# Mutations in an antibody Fv directed at an ArpU family regulator

Target, an ArpU family transcriptional regulator from Paenibacillus: MDAKEMKTAIEKVFKSYRFHSFLNRIDVAEIPEEARLCKAIDEVVSNLDPDEQLLIRERYMKRERITDTQVYSFAFEPSISAVTYMKIRSRAFEKLLYAFSNMGLLAGEGRA

Starting Fv: VH: EVTLKESGPALVKPTQTLTLTCTFSGIYAFFELSEFGWIRQPPGKALEWLANIGFGDKKFYNPSLKNRLTISKDTSKNQVVLTMTNMDPVDTATYYCARIFGRAFGVWGQGTMVTVSS VL: DIQMTQSPSSLSASVGDRVTITCLASEDINKKLAWYQQKPGKAPKLLIYAASTLESGVPSRFSGSGSGTDYTLTISSLQPEDFATYYCQQGRSSVWTFGGGTKVEIK

Computed backbone of the complex, before any changes:
Amino acid sequence: MDAKEMKTAIEKVFKSYRFHSFLNRIDVAEIPEEARLCKAIDEVVSNLDPDEQLLIRERYMKRERITDTQVYSFAFEPSISAVTYMKIRSRAFEKLLYAFSNMGLLAGEGRA
Amino acid sequence: EVTLKESGPALVKPTQTLTLTCTFSGIYAFFELSEFGWIRQPPGKALEWLANIGFGDKKFYNPSLKNRLTISKDTSKNQVVLTMTNMDPVDTATYYCARIFGRAFGVWGQGTMVTVSS
Amino acid sequence: DIQMTQSPSSLSASVGDRVTITCLASEDINKKLAWYQQKPGKAPKLLIYAASTLESGVPSRFSGSGSGTDYTLTISSLQPEDFATYYCQQGRSSVWTFGGGTKVEIK
Repeated sequence: MDAKEMKTAIEKVFKSYRFHSFLNRIDVAEIPEEARLCKAIDEVVSNLDPDEQLLIRERYMKRERITDTQVYSFAFEPSISAVTYMKIRSRAFEKLLYAFSNMGLLAGEGRA
Repeated sequence: EVTLKESGPALVKPTQTLTLTCTFSGIYAFFELSEFGWIRQPPGKALEWLANIGFGDKKFYNPSLKNRLTISKDTSKNQVVLTMTNMDPVDTATYYCARIFGRAFGVWGQGTMVTVSS
Repeated sequence: DIQMTQSPSSLSASVGDRVTITCLASEDINKKLAWYQQKPGKAPKLLIYAASTLESGVPSRFSGSGSGTDYTLTISSLQPEDFATYYCQQGRSSVWTFGGGTKVEIK
């Protein structure tokens, strides 16, 4: 899976995560396996390095998500460069891809 | 309460093609992204893995049956479909679908019995 | 293909006994091992995945251990409701395989 495919796949997982959050807020989320997956995603994110956690939560998980530029300019204290931001994101995405494969998501190539 | 349900014919004649459908009930936000599998069990015998399907149409088949099996996923209907060609009486079994978690089958359907007989 | 050899094929035990079921893989499966319980006429139920991780809602008397090729399911104090057939399954490779099963009978 190349870097563009990985980014798209990870973004789809978080889109589904946020949709579940919406269903839960309107009290129609009744699928235990969906709740299990979202709890597992929360746990995985909570075990990322602090910089990775901040990035993933602010950019991909929160209802009031902010842009990439807003994350590295305003969510990080002190602010970081776009290059540093992309490195943190890449490390986070690699960890997430592995974890999601172990949840039966994305059917990752890393079965071995 | 059943999250997954198998459906298909209870009786199939030898040489016919079996089509089984696994339907995920309700709104499942992760259906497109999720990996599912099919397993069968002949009466009184052990479980036998058939096939898995994941995101992006990634497919894996039991090598002893690979030329007879086709697995597919229809996200618009929350369905996983298994097709098995050239059915034989030895293929008489209960067929299960399951959702994969932890490289295992975490949630199973109730199973559907398929008898192959003249 | 990775072959899973499960033993014993059957056993009889009394309520309160410690029961041990073994699975041997033909090659290293790096703890990608699951255990299932199946009661007559029912679908299998996941007990343990990743060799030792207990599935939610499964009683703590069930435990799994092992690494490499050798894996064990233990029931620390057998209960009447544990009458069932138990299966192991490897998920290491792209081809998944089950063990032959162990039928546990309660005396």

The site comprised helical target residues from Ala9 to Leu23, from Glu33 to Ile41, and at Asn102 and Met103, with loop residues at Ile31 and from Gly104 to Ala112. Below, binder residues carry the prefix VH or VL and target residues carry none; numbering is sequential along each chain. None of these binders was made or assayed, and all structures and binding effects were computed. Each round started from the incumbent, the best design up to that point.

## Round 1: VH Tyr28Ser

Next to the starting design, the VH Tyr28Ser variant was predicted to bind better, and it became the incumbent. The CDR-H1 tyrosine had lain against Ile31, Glu33, Glu34 and Leu37, whereas serine only grazed Glu34. VH Arg99 also lost its salt bridge to Glu33. These losses did not explain the gain.

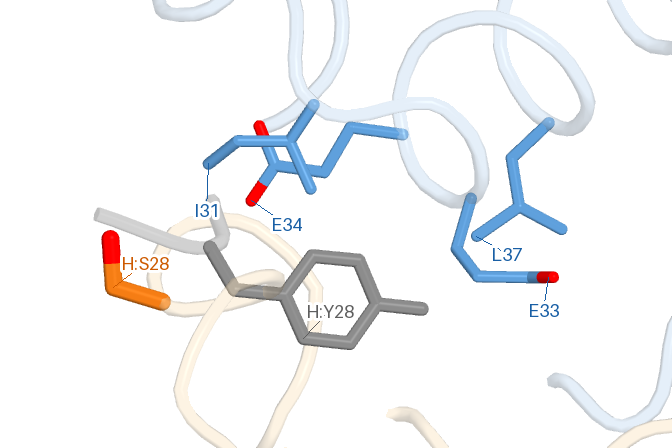
VH Tyr28Ser, with the old side chain gray, the new one orange, and target Ile31, Glu33, Glu34 and Leu37 blue. Only one of the repeated predictions is pictured each time, with dashes for its possible hydrogen bonds; some don't hold up in repeat predictions, and the text doesn't count them.

## Round 2: VH Phe55Tyr

In the presence of VH Phe55Tyr, modelled binding appeared enhanced, and the mutation was kept. The CDR-H2 ring still rested on Ala9, Lys12 and Leu106 and now hydrogen-bonded to Lys12, suggesting that a polar partner for this lysine helped. Elsewhere, VH Arg103 gained a hydrogen bond to the Gly110 backbone.

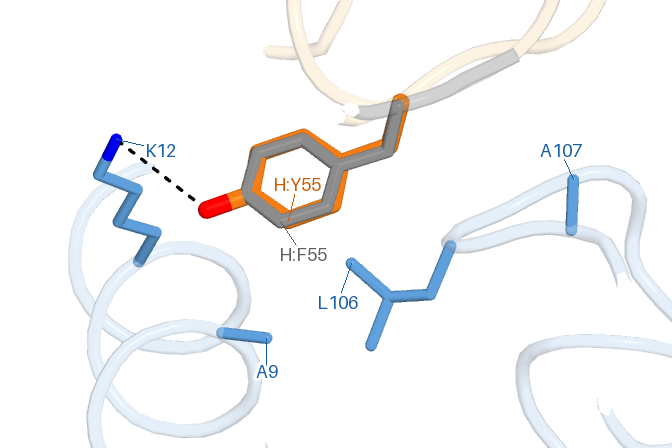
VH Phe55Tyr beside target Ala9, Lys12 and Leu106.

## Round 3: VH Phe60Asp/VH Gly102Leu/VL Arg92Met

The computed effect of these three mutations was a large reduction in target engagement, and they were discarded. In CDR-H3, VH Leu102 contacted Met103 but lacked the glycine's backbone hydrogen bond to Asn102, and VH Phe101 lost contact with Met103. The other two mutations removed marginal contacts with the target's C-terminal end. No single mutation could be blamed.

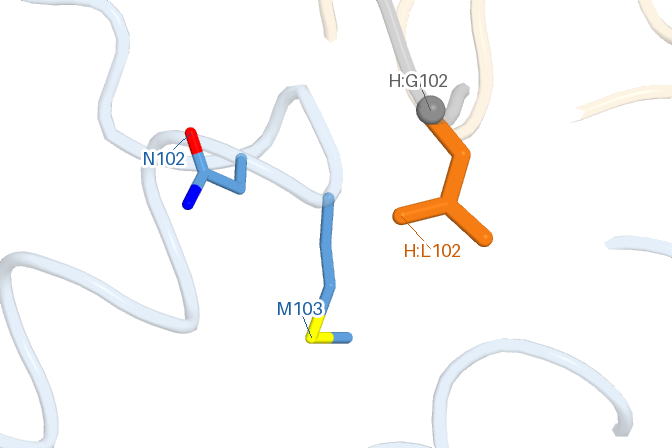
VH Gly102Leu beside target Asn102 and Met103.

## Round 4: VH Ala104Ser

Introduced into the incumbent, VH Ala104Ser was about neutral for predicted binding and was not kept. Neither residue made lasting contact with the target from this CDR-H3 position, so the added hydroxyl probably had little to act on.

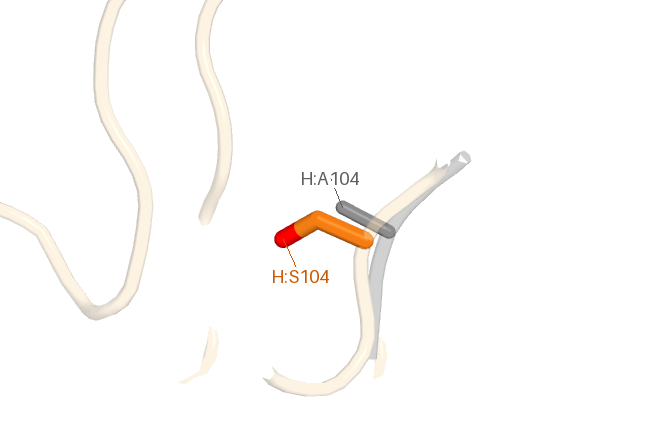
VH Ala104Ser, with no target residue near enough to draw.

## Round 5: VH Phe30Leu/VH Glu35Met/VL Arg92Lys

When this combination was tried, modelled binding dropped steeply, and the incumbent stood. VH Phe30 had nestled among Ser16, Tyr17, Glu34, Leu37, Cys38, Ile41 and Leu105, and VH Glu35 had formed a salt bridge with Arg111. Losing the ring or the charge could have mattered, but the variant could not be placed reliably on the target, and the three effects were not separable.

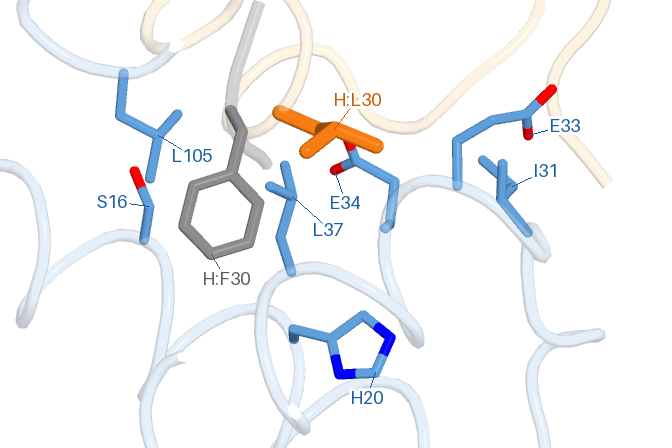
VH Phe30Leu overlaid on the incumbent's pose, near target Ser16, Glu34, Leu37 and Leu105.

## Round 6: VH Leu33Ile

VH Leu33Ile was predicted to leave the Fv about as potent a binder as the incumbent, and was not adopted. Isoleucine preserved this CDR-H1 position's packing against Lys12 and Val13 and its backbone hydrogen bond with Leu106. Added packing against Leu105 and Leu106 may have been offset by loss of the bond between VH Tyr55 and Lys12.

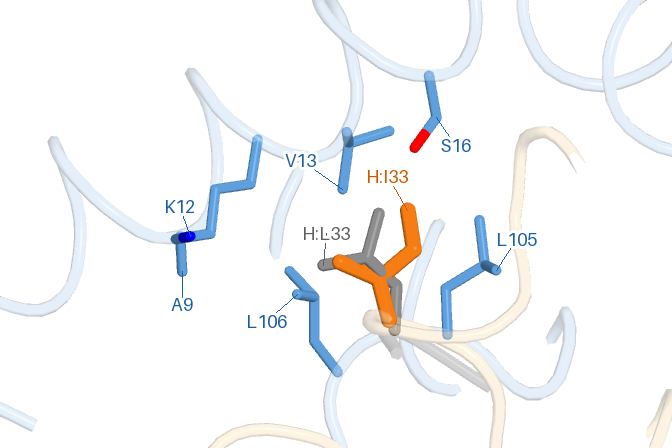
VH Leu33Ile among target Lys12, Val13, Leu105 and Leu106.

## Round 7: VH Ser34Phe

Compared with the incumbent, the VH Ser34Phe variant was expected to bind worse and was set aside. Serine had only brushed Leu37, Gly104 and Leu105. Phenylalanine packed against Leu37, but the backbone hydrogen bonds from VH Leu33 to Leu106 and from VH Glu35 to Gly104 both disappeared. The bulky ring probably pushed CDR-H1 and the target loop apart.

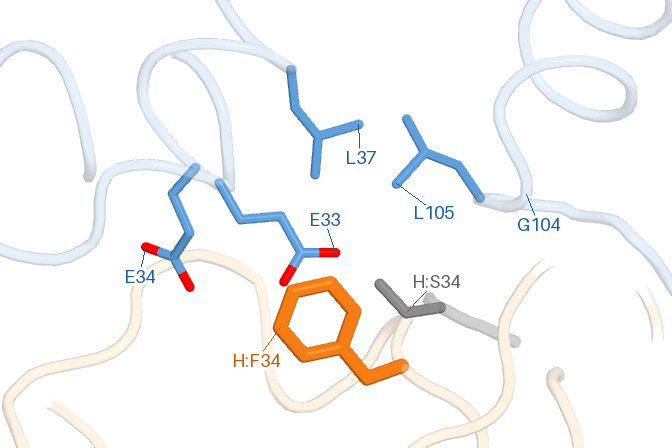
VH Ser34Phe near target Leu37, Gly104 and Leu105.

## Round 8: VH Phe30Tyr/VH Glu35Arg/VL Trp96Tyr

With these mutations present, predicted binding appeared greatly diminished, and none was kept. No dependable binding geometry emerged. Possible causes included a hydroxyl in the largely nonpolar surroundings of VH Phe30, a positive charge facing Arg111, and a smaller ring where VL Trp96 had supported that arginine.

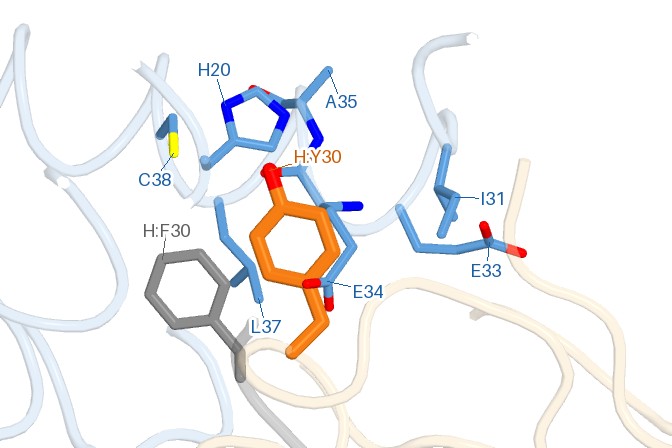
VH Phe30Tyr overlaid on the incumbent's pose, near target Glu34, Leu37 and Cys38.

## Round 9: VH Phe30Asn

The effect of VH Phe30Asn alone was a sharp fall in computed engagement, so the incumbent remained. The variant's position on the target was uncertain. A small, polar amide presumably could not replace a ring that had spanned two helices and reached Leu105.

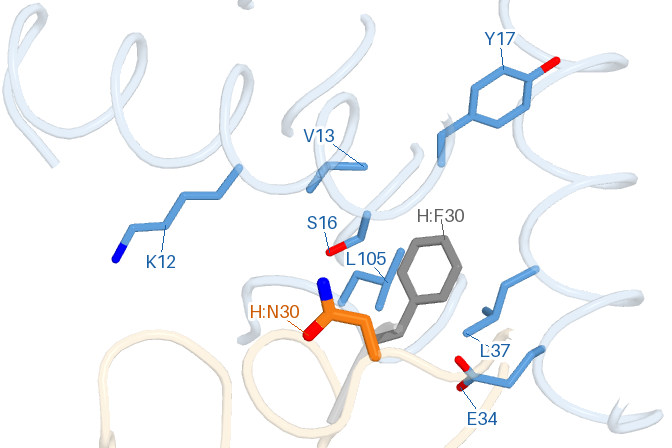
VH Phe30Asn overlaid on the incumbent's pose, near target Ser16, Tyr17, Leu37 and Leu105.

## Round 10: VH Leu33Pro

Placed in the incumbent, VH Leu33Pro was a major setback for predicted binding and was rejected. No reliable complex was obtained. Proline lacks an amide hydrogen and constrains the main chain, so it may have disrupted the backbone pairing with Leu106.

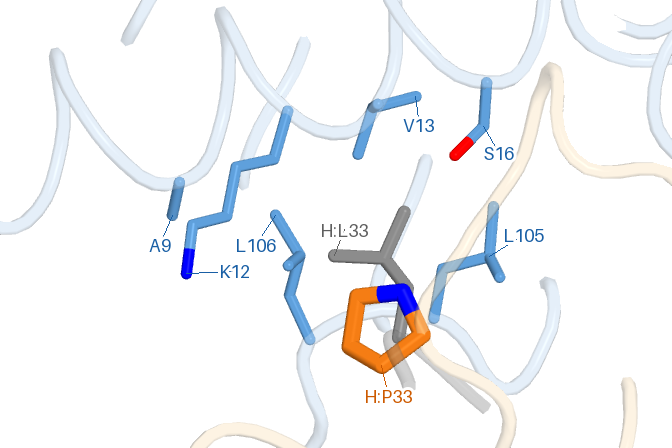
VH Leu33Pro overlaid on the incumbent's pose, near target Lys12, Val13 and Leu106.

## Round 11: VH Phe30Ile

When VH Phe30Ile was tried, modelled binding fell far below that of the incumbent, which was retained. The variant had no well-defined placement. Because isoleucine is also nonpolar, the pocket around Leu37 and Ile41 seemed to require phenylalanine's size and flat shape as well as its hydrophobicity.

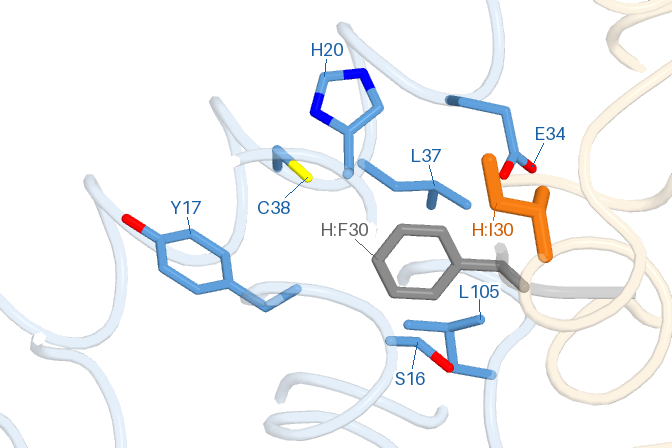
VH Phe30Ile overlaid on the incumbent's pose, near target Tyr17, Leu37, Cys38 and Leu105.

## Round 12: VH Leu33Phe

VH Leu33Phe was predicted to render the Fv a far less potent binder and was dropped. Phenylalanine kept the bond to Leu106 and touched the same residues as isoleucine had, but VH Tyr55 lost both its hydrogen bond and its packing with Lys12. Crowding near the lysine was plausible, although the contacts did not fully explain so large a decline.

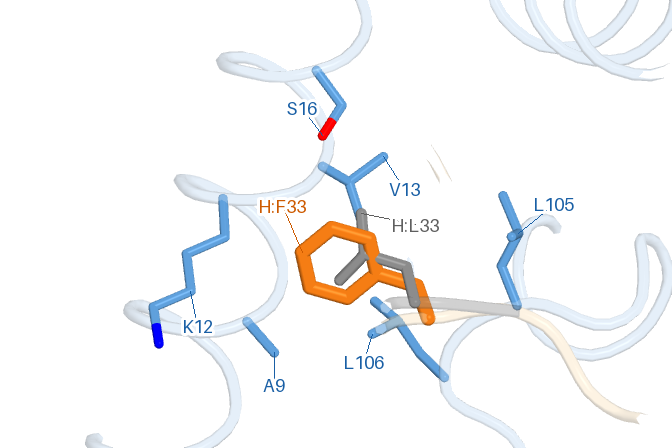
VH Leu33Phe among target Lys12, Val13, Leu105 and Leu106.

## Round 13: VH Tyr55Asp

Next to the incumbent, the VH Tyr55Asp variant was computed to bind about equally well, and tyrosine stayed. Aspartate still touched Leu106 but traded packing against Ala9 and Lys12 for a salt bridge to Lys12, while VH Glu32 lost its own bridge to that lysine. Either polar partner for Lys12 thus seemed adequate.

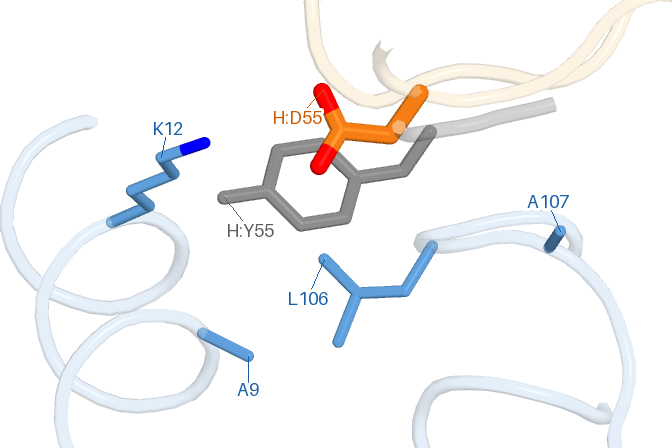
VH Tyr55Asp beside target Ala9, Lys12 and Leu106.

## Round 14: VH Gly102Met

In the presence of VH Gly102Met, predicted binding appeared enhanced, giving a new incumbent. The backbone hydrogen bond moved from Asn102 to Met103, against which the new residue also packed. VH Ala29 gained contact with His20, and VH Arg99 with Glu34. Flexible methionine may have allowed packing and backbone bonding together, whereas leucine, accompanied by other mutations in round 3, had provided only packing.

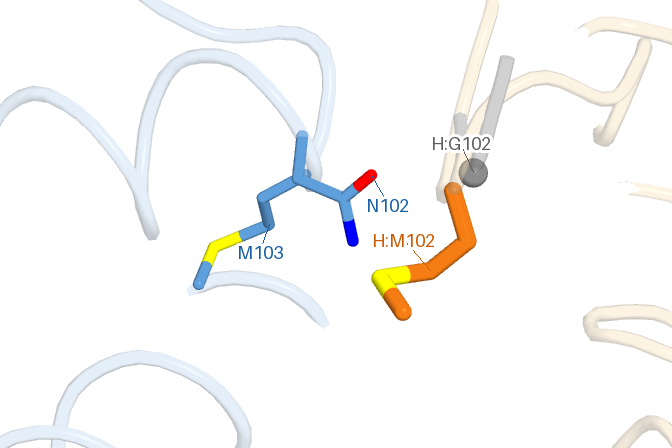
VH Gly102Met beside target Asn102 and Met103.

## Round 15: VH Ser28Tyr

The modelled effect of the reversion VH Ser28Tyr was strongly reduced engagement, and the incumbent held. Serine had by now formed a hydrogen bond with Glu34. Tyrosine replaced it with packing against Glu33, Glu34 and Leu37, and the VH Phe30 backbone also lost its bond to Glu34. The new packing apparently did not repay these polar losses.

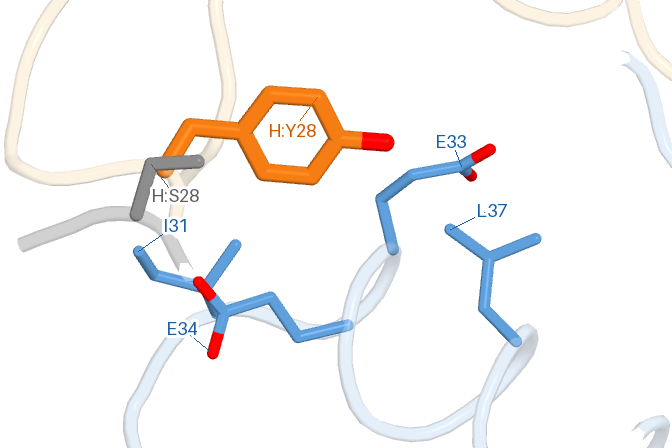
VH Ser28Tyr near target Ile31, Glu33, Glu34 and Leu37.

## Round 16: VH Ser28Tyr/VH Ile100Val/VL Arg92Tyr

Introduced together, these mutations improved predicted binding, and all were kept. VH Tyr28 this time lay against Ile31 and Glu34, and the VH Phe30 backbone bond survived. VH Val100, like isoleucine before it, only skimmed Met103 and Gly104. In CDR-L3, where arginine had made no persistent contact, VL Tyr92 packed against Ala112 and formed a backbone hydrogen bond with it. VH Arg99 lost a salt bridge to Glu33. Given round 15, one or both companion mutations probably accommodated or outweighed VH Tyr28, but neither was tested alone.

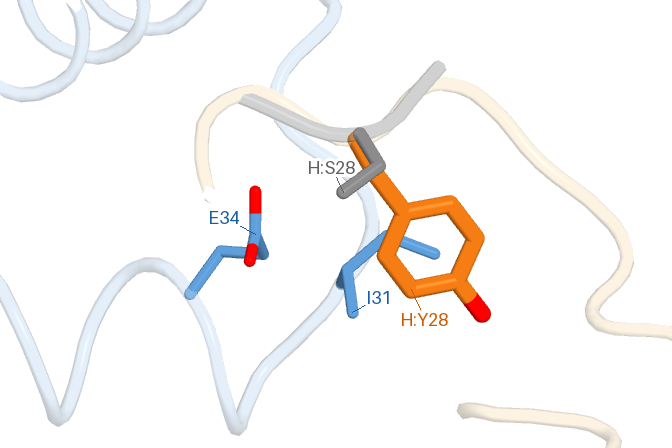
VH Ser28Tyr near target Ile31 and Glu34.

## Final design and preferences of the target

The round 16 variant was best overall and was predicted to bind far better than the start, from which it differed by VH Phe55Tyr/VH Ile100Val/VH Gly102Met/VL Arg92Tyr.

Final Fv: VH: EVTLKESGPALVKPTQTLTLTCTFSGIYAFFELSEFGWIRQPPGKALEWLANIGYGDKKFYNPSLKNRLTISKDTSKNQVVLTMTNMDPVDTATYYCARVFMRAFGVWGQGTMVTVSS VL: DIQMTQSPSSLSASVGDRVTITCLASEDINKKLAWYQQKPGKAPKLLIYAASTLESGVPSRFSGSGSGTDYTLTISSLQPEDFATYYCQQGYSSVWTFGGGTKVEIK

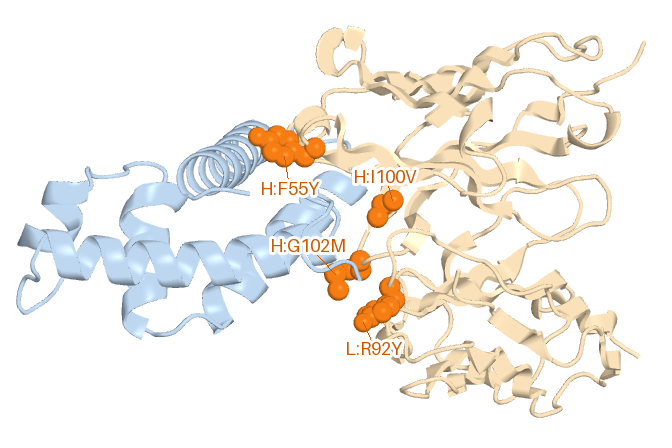
The final complex, with the target pale blue, the binder pale orange, and side chains differing from the start as orange spheres.

The predictions favored an interface centered on CDR-H1, with phenylalanine at VH 30 between the target helices, leucine or isoleucine at VH 33, and a small residue at VH 34 that preserved backbone pairing with Gly104 and Leu106. Around this core they favored a polar partner for Lys12 at VH 55 and methionine at VH 102 against Met103. VH Glu35, VL Trp96 and VL Tyr92 engaged Arg111 or Ala112, although their individual worth was not isolated. Serine was preferred at VH 28 whenever that position changed alone. The predictions argued against replacing VH Phe30, placing proline or phenylalanine at VH 33, or adding a bulky ring at VH 34.